Student: The target is a DUF5753 domain-containing protein from Actinomadura: MSAATKTATAKTCPAWCAGDHADSADYRHHQGRGITPTFGLYASISWSEPLTATARAMDAGPKVFFKVGDGSLSLTAQQATDLAEVMEELERDDAAGLLRDMVARIERAS

The starting antibody Fv is: VH: QVQLQESGPGLVAPSQSLSITCTVSGFSHSYSIYNWVRQPPGKGLEWLGMISNTGITAYNSALKSRLSISKDNSKSQVFLKMNSLHTDDTARYYCARRTQRGMTYWGQGTTVTVSS VL: DIVLTQSPASLSASVGETVTITCRASGNIEDNLAWYQQKQGKSPQLLVYYVDFLLDGVPSRFSGSGSGTQYSLKINSLQPDDFGSYYCQHVGDTPTFGGGTKLEIK

Predicted starting complex, target first:
């Protein structure tokens, strides 16, 4: 990869992306495959990559979709990190670890 | 440091029952998930079953009728029972602690020989 | 139940060679795929999780790849310490192991 290709992130899928995009004029929707480490836990990553300047101004970055039991949340990386801390206090190390692993997966793709 | 140690009978006669204890030390929380895995001599790994943090069990479908997994959180122990033993059940039996990444912590295993 | 088929069942290779071990799943397992190494006489050790994440301390010459039903473990520039058996695993509610691949020194 040349130095010029290192800056062309809009055309490159994040490493976690499954490659099946649903695009609109303003966004390319990236979806990662899910991880189900044990009963009642699930996580995946998604990102609506902005394709216009207006969309880029609104971009909150990739999100962690997180399920525990019947509940689900769509979290920024910071929110996932904050929730992991709460899960550690509740001795749910499995849930905390999954959240932190998803944040690490996001960060490695940046 | 999480450590796991299996303790079993060594030699068991056919048609009898096998009981193995996994003793867990280190920072083991009640929300830990433990698995049993066996390996016959010279063969591959076979998952037997698990017990979840809330006591939910799941078993290898081919062996389910003969298996029982339980735990005693106060003693940090997990138990495997297998009934109606055959010589084919001769194997090294492992306990393993599962994390969100997989079976990250393994005991050294205990060998059980089923022979008359 | 998910069935994992590993190939090859055994493989002979020399130090310095690159080898690839494959694992095929009977259904879509998403990113719930792990690889374990077992050296002769030792307990299995987790190497790779979530298809392509290396556990801390695993050399970068190991790499995982794949999606859906087809997965691979690649070992570049084999070292003496890499010989042993390798198992893929579907990590789910009822985890299952592949049949294993024995990697022997040539």

How does it sit?

Tutor: Its structures, like every change in binding, are computed rather than measured. Numbering is sequential along each chain; binder residues carry VH or VL, and bare ones are the target's. The Fv spans the R33–F39 loop and a neighbouring helix, with VH near the acidic D93 and D101 and VL against the basic R33, R105 and R108.

Student: VH Q100 touches P37, G97 and L98, VL Y50 touches I35, M102 and R105, and both hydrogen-bond to D101. Predict the consequence of VH Q100->N with VL Y50->M.

Tutor: Probably much weaker engagement, with no reliable pose. Shortening the amide while removing the tyrosine may loosen the hold on D101 here.

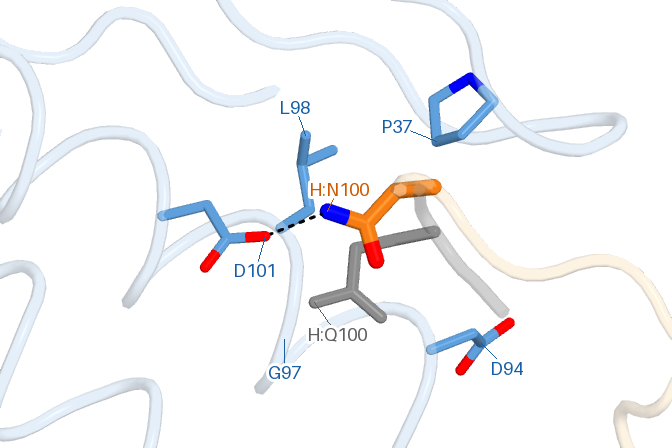
VH Q100->N near P37 and D101, with the old side chain gray, the new orange and target residues blue. Here and below, any dashes link polar atoms that lie close in one sampled model; only those that persist from model to model count as bonds in the text.

Student: VL E30 touches G34, VL F53 lies against R105 and R108, and VL G92 grazes T36. Statement: VL E30->N, F53->L and G92->E, plus VH Q100->S, would impair recognition. True?

Tutor: True, recognition is predicted to suffer badly, leaving placement uncertain. Serine may fall short of D101, or glutamate may crowd T36.

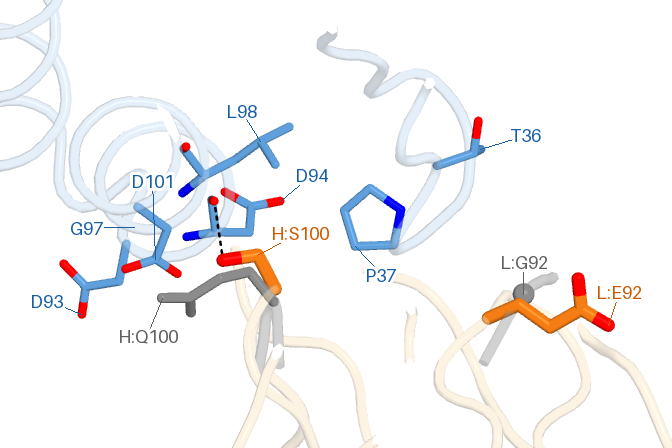
VH Q100->S and VL G92->E near T36, P37 and D101.

Student: VH I56 rests on F39. Relative to the incumbent, our best design so far, would VH I56->Y with VL E30->D, Y50->M and F53->E be expected to raise or lower binding?

Tutor: Lower it sharply, most likely. No convincing pose emerges, perhaps because both VL aromatics leave the helix.

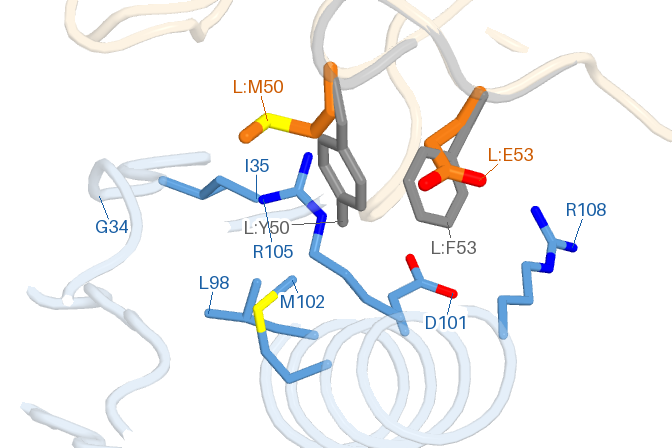
VL Y50->M and F53->E near D101, R105 and R108, overlaid on the earlier pose.

Student: VH R98 hydrogen-bonds to the P37 backbone, and VH R101 salt-bridges D101. Is VH R98->F with R101->H predicted to be a gain-of-affinity pair?

Tutor: No, predicted affinity plunges, and the pose is unresolved. Neither ring is likely to supply the positive charge that suits D101.

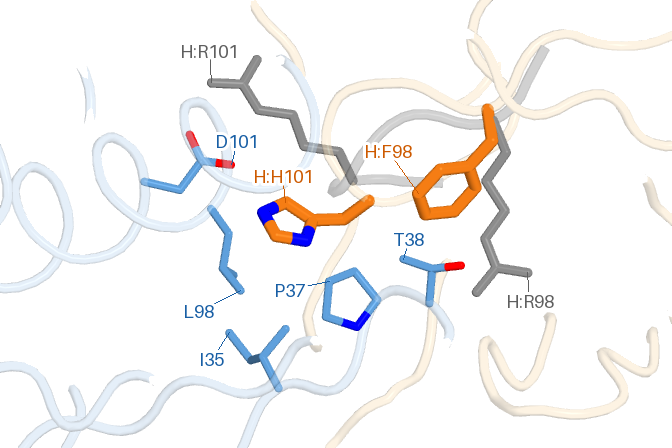
VH R98->F and R101->H near P37 and D101, overlaid on the earlier pose.

Student: VH H29 hydrogen-bonds to D93, while VL L55 has no stable contact. Tell me whether VH H29->R with VL L55->A affects predicted binding.

Tutor: It seems to: predicted binding improves, making this the incumbent. VH R29 salt-bridges D93, and VL F53 gains A104. VL A55 stays uninvolved, so charge pairing is the likelier cause.

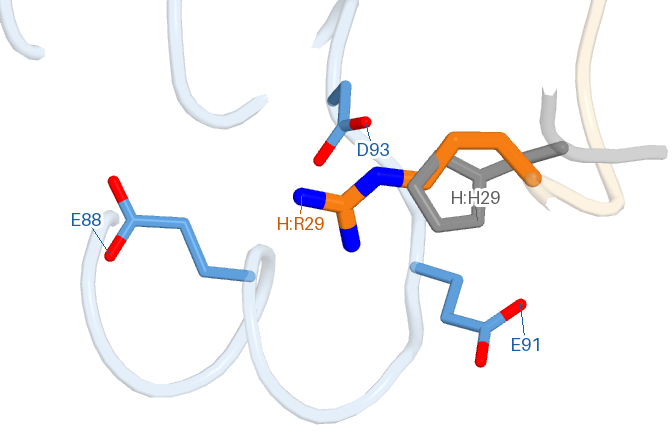
VH H29->R near E88, E91 and D93.

Student: VH S30 hydrogen-bonds to E91, VH Y31 touches E91 and R92, and VL D31 salt-bridges R33 and R105. Predict the consequence of VH R29->T, S30->Y and Y31->N with VL D31->S.

Tutor: Probably far weaker engagement. VH T29 and Y30 lack stable contacts, VH N31 only brushes the target, and VL S31 merely touches R33. VL D52 picks up R105, apparently too little to replace the lost salt bridges.

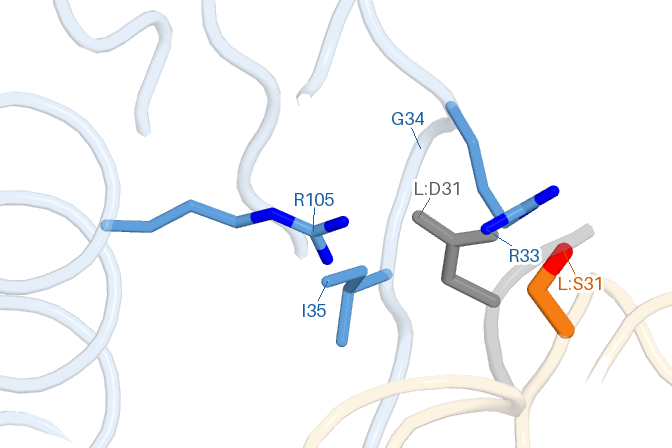
VL D31->S near R33 and R105.

Student: VL N32 touches I35 and hydrogen-bonds to the T36 backbone; VL V91 grazes T36 and P37. Statement: VH S30->F with VL D31->Q, N32->L and V91->F would impair recognition. True?

Tutor: True, severely, by prediction, with no dependable pose. Hydrophobic replacements cannot form the side-chain hydrogen bonds, which may matter.

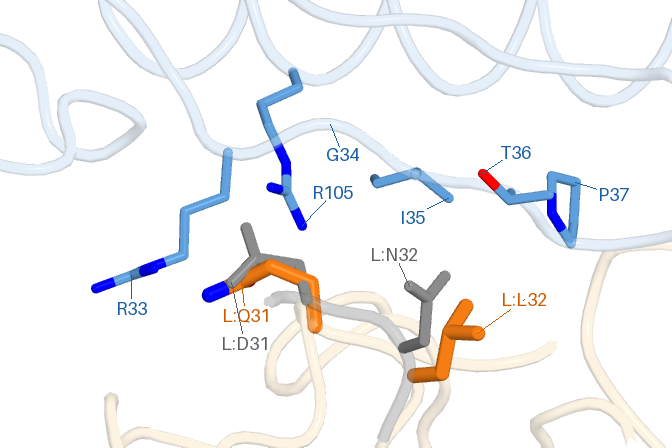
VL D31->Q and N32->L near R33, T36 and R105.

Student: Would VH R29->K and Y31->F, at the contacts with D93, E91 and R92, be expected to raise or lower binding?

Tutor: Neither; predicted binding stays about level, so the incumbent remains. VH K29 loses D93 and just reaches E91, while VH F31 gains a backbone hydrogen bond to E91, possibly compensating.

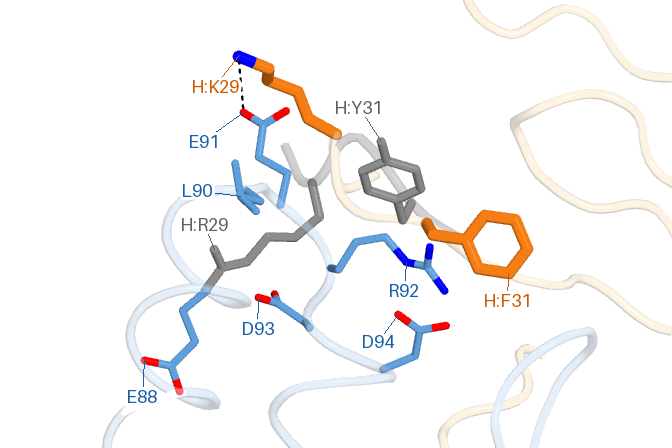
VH R29->K and Y31->F near E91, R92 and D93.

Student: VH S28 has no lasting contact, and VL F53 covers A104, R105 and R108. Does VH S28->R with VL D31->S, Y50->L and F53->R gain predicted affinity?

Tutor: No, expected affinity falls steeply, without a trustworthy pose. Removing an acid and adding a base beside target arginines plausibly causes repulsion.

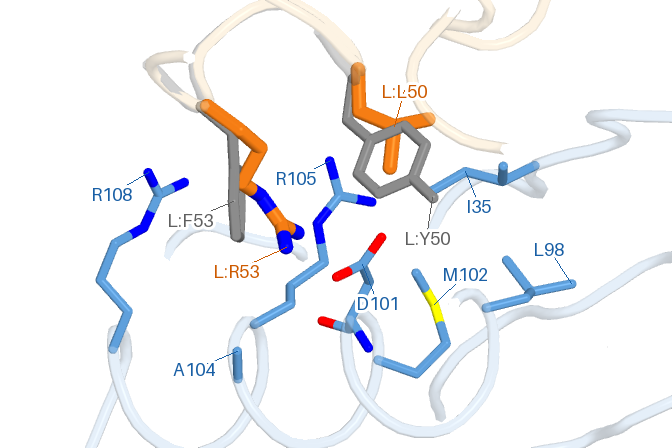
VL Y50->L and F53->R near R105 and R108, overlaid on the earlier pose.

Student: VL D52 salt-bridges R108, as VH R29 does D93. Tell me whether VH R29->D with VL D52->T is expected to affect binding.

Tutor: It seems to: modelled binding weakens greatly and no pose settles. Both charge pairs become impossible, and VH D29 would face an acidic patch.

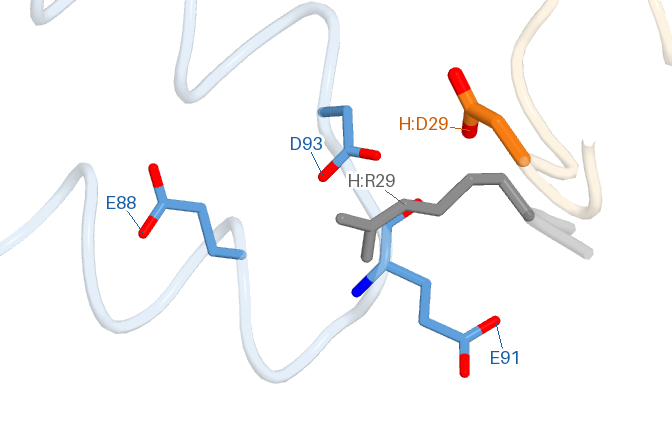
VH R29->D near E88, E91 and D93.

Student: Predict the consequence of VH S30->T, at the E91 hydrogen bond, with VL D31->V, between R33 and R105.

Tutor: Probably weaker engagement. VH T30 keeps its bond, but VL V31 only skims T36. VL D52 takes over R33 while VH loses contacts along P37–F39, suggesting the aspartate held the loop in position.

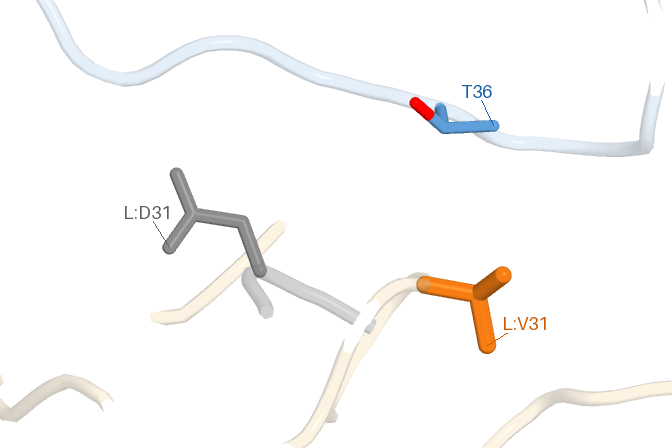
VL D31->V near T36, with the old binder overlaid on the new pose.

Student: Statement: VL D31->N and D52->S, at the salt bridges to R33, R105 and R108, would impair recognition. True?

Tutor: True, predicted recognition drops heavily, and placement is unclear. Both remain polar, so the missing negative charges probably matter.

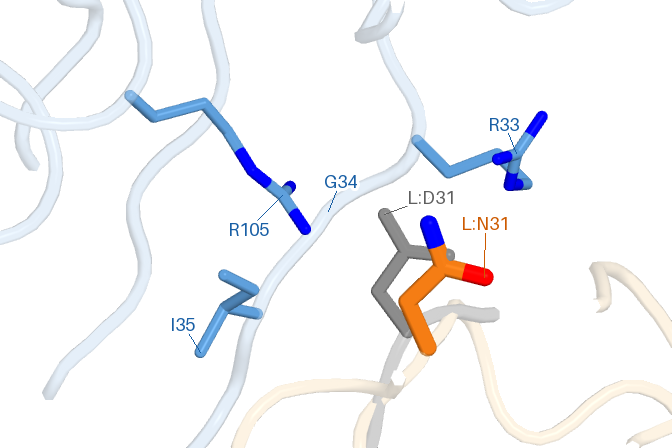
VL D31->N near R33 and R105, overlaid on the earlier pose.

Student: VH R101 pairs with D101, which VL Y49 grazes. Would VH R101->Y with VL Y49->K be predicted to raise or lower binding?

Tutor: Lower it greatly, most likely. No firm pose appears, so the lysine seems no substitute for the arginine's salt bridge.

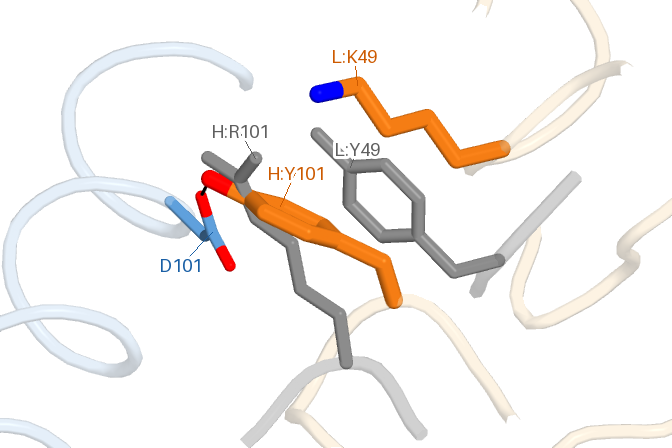
VH R101->Y and VL Y49->K near D101.

Student: Is VH S28->N, at a non-contacting position, with VL D31->E, at the arginine bridges, a gain in predicted affinity?

Tutor: No, computed affinity is much reduced. VH N28 stays uninvolved; VL E31 touches R33 without either salt bridge, and its neighbours lose contacts with G34 and I35. Length apparently matters alongside charge.

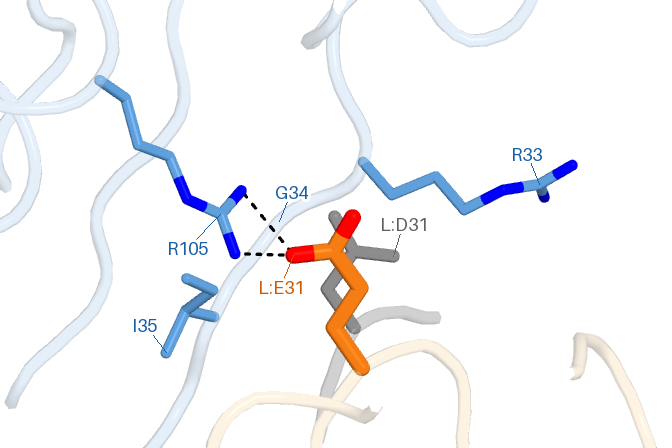
VL D31->E near R33, G34 and R105.

Student: VL E30 and D93 hydrogen-bond to the G34 and F39 backbones, respectively. Tell me whether VL E30->W, Y50->F, F53->Q and D93->V affect modelled binding.

Tutor: They seem to: predicted binding is far weaker, with no credible pose. Lost hydrogen bonds or tryptophan's bulk could be responsible.

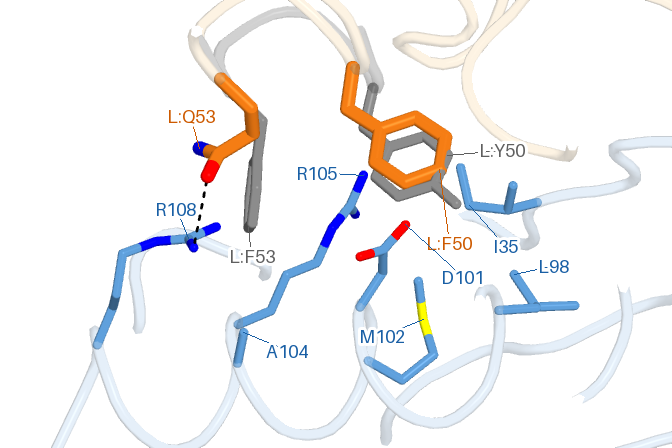
VL Y50->F and F53->Q near D101, R105 and R108.

Student: VH A58 has no regular contact, and VH R98 now only grazes P37 and T38. Predict the consequence of VH A58->S, R98->Q and Q100->N with VL Y50->M, the last two again facing D101.

Tutor: Probably stronger engagement, and this variant becomes the incumbent. VH N100 keeps hydrogen bonds to G97 and D101 and adds L98 packing; VL M50 lies against I35, D101 and R105. VH S58 stays uninvolved and VH Q98 marginal. The same VH N100 and VL M50 fared badly in the starting design, so context matters, though the contacts don't reveal why.

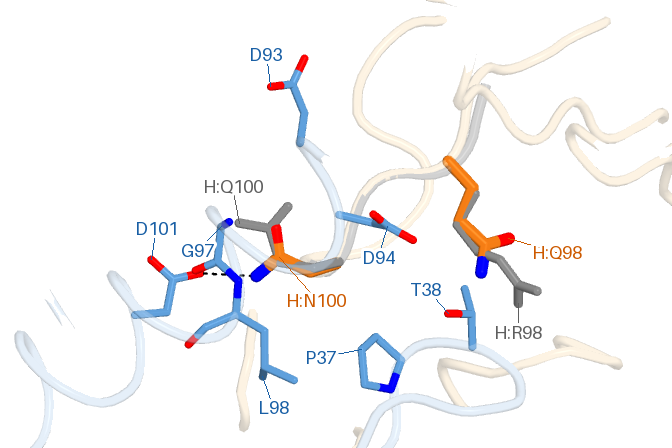
VH Q100->N and R98->Q near P37, G97 and D101.

Student: VH R29 now touches E88, E91 and D93, and VL D31 still bridges R33 and R105. Statement: VH R29->T with VL D31->Y would impair recognition. True?

Tutor: True, a large loss is expected, with no secure pose. Neutralizing both positions probably removes anchors on both chains.

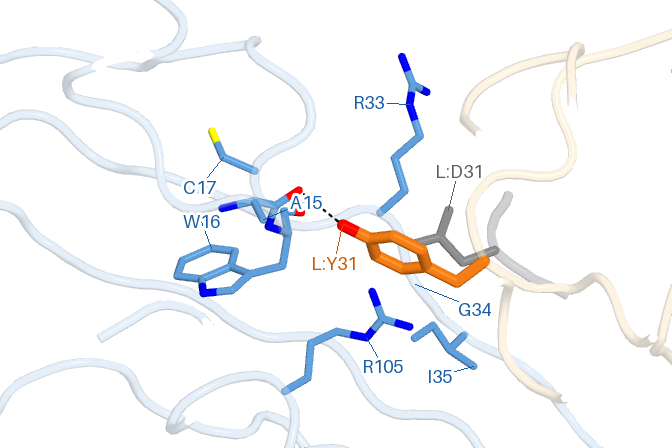
VL D31->Y near R33 and R105.

Student: VH T54 lacks a consistent contact; VL D93 touches T38 and F39 and hydrogen-bonds to the latter's backbone. Would VH T54->D with VL D93->T be expected to raise or lower binding?

Tutor: Raise it, most likely, so both carry forward. VH D54 stays uninvolved, VL T93 keeps the packing without the hydrogen bond, and VH I56 regains F39. A neutral side chain may suit this hydrophobic spot, though neither mutation is isolated.

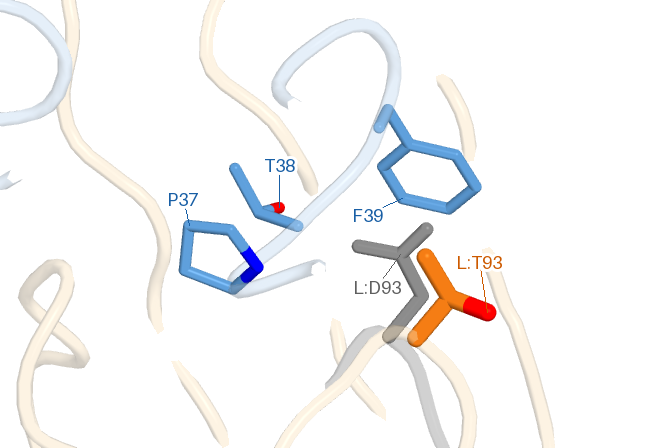
VL D93->T near T38 and F39.

Student: Which design is best overall?

Tutor: That last variant, with a confident interface and much better predicted binding than the start. It carries VH H29->R, T54->D, A58->S, R98->Q and Q100->N, plus VL Y50->M, L55->A and D93->T: VH: QVQLQESGPGLVAPSQSLSITCTVSGFSRSYSIYNWVRQPPGKGLEWLGMISNDGITSYNSALKSRLSISKDNSKSQVFLKMNSLHTDDTARYYCARQTNRGMTYWGQGTTVTVSS VL: DIVLTQSPASLSASVGETVTITCRASGNIEDNLAWYQQKQGKSPQLLVYMVDFLADGVPSRFSGSGSGTQYSLKINSLQPDDFGSYYCQHVGTTPTFGGGTKLEIK

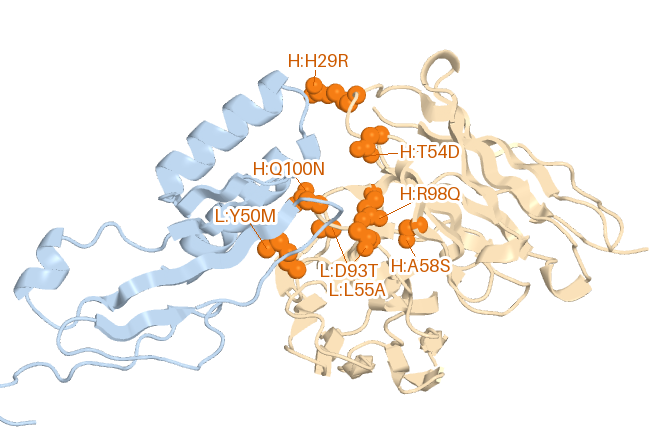
The final complex, with the target pale blue, the binder pale orange and side chains differing from the start as orange spheres.

Student: What does this target want?

Tutor: The predictions favor complementary charges: arginine at VH 29 for E91 and D93, where lysine also seems tolerable, arginine at VH 101 for D101, and aspartates at VL 31 and 52 for R33, R105 and R108. Amides at VH 100 and VL 32 supply hydrogen bonds. VL M50 and F53 cover the helix, while VH I33, M50 and I56 and VL T93 pack around T38 and F39.

Mutations always came in groups, so individual credit is inferred. Still, the predictions argue against acids facing the acidic patch, bases beside the target's arginines, and replacing VL D31, even with glutamate.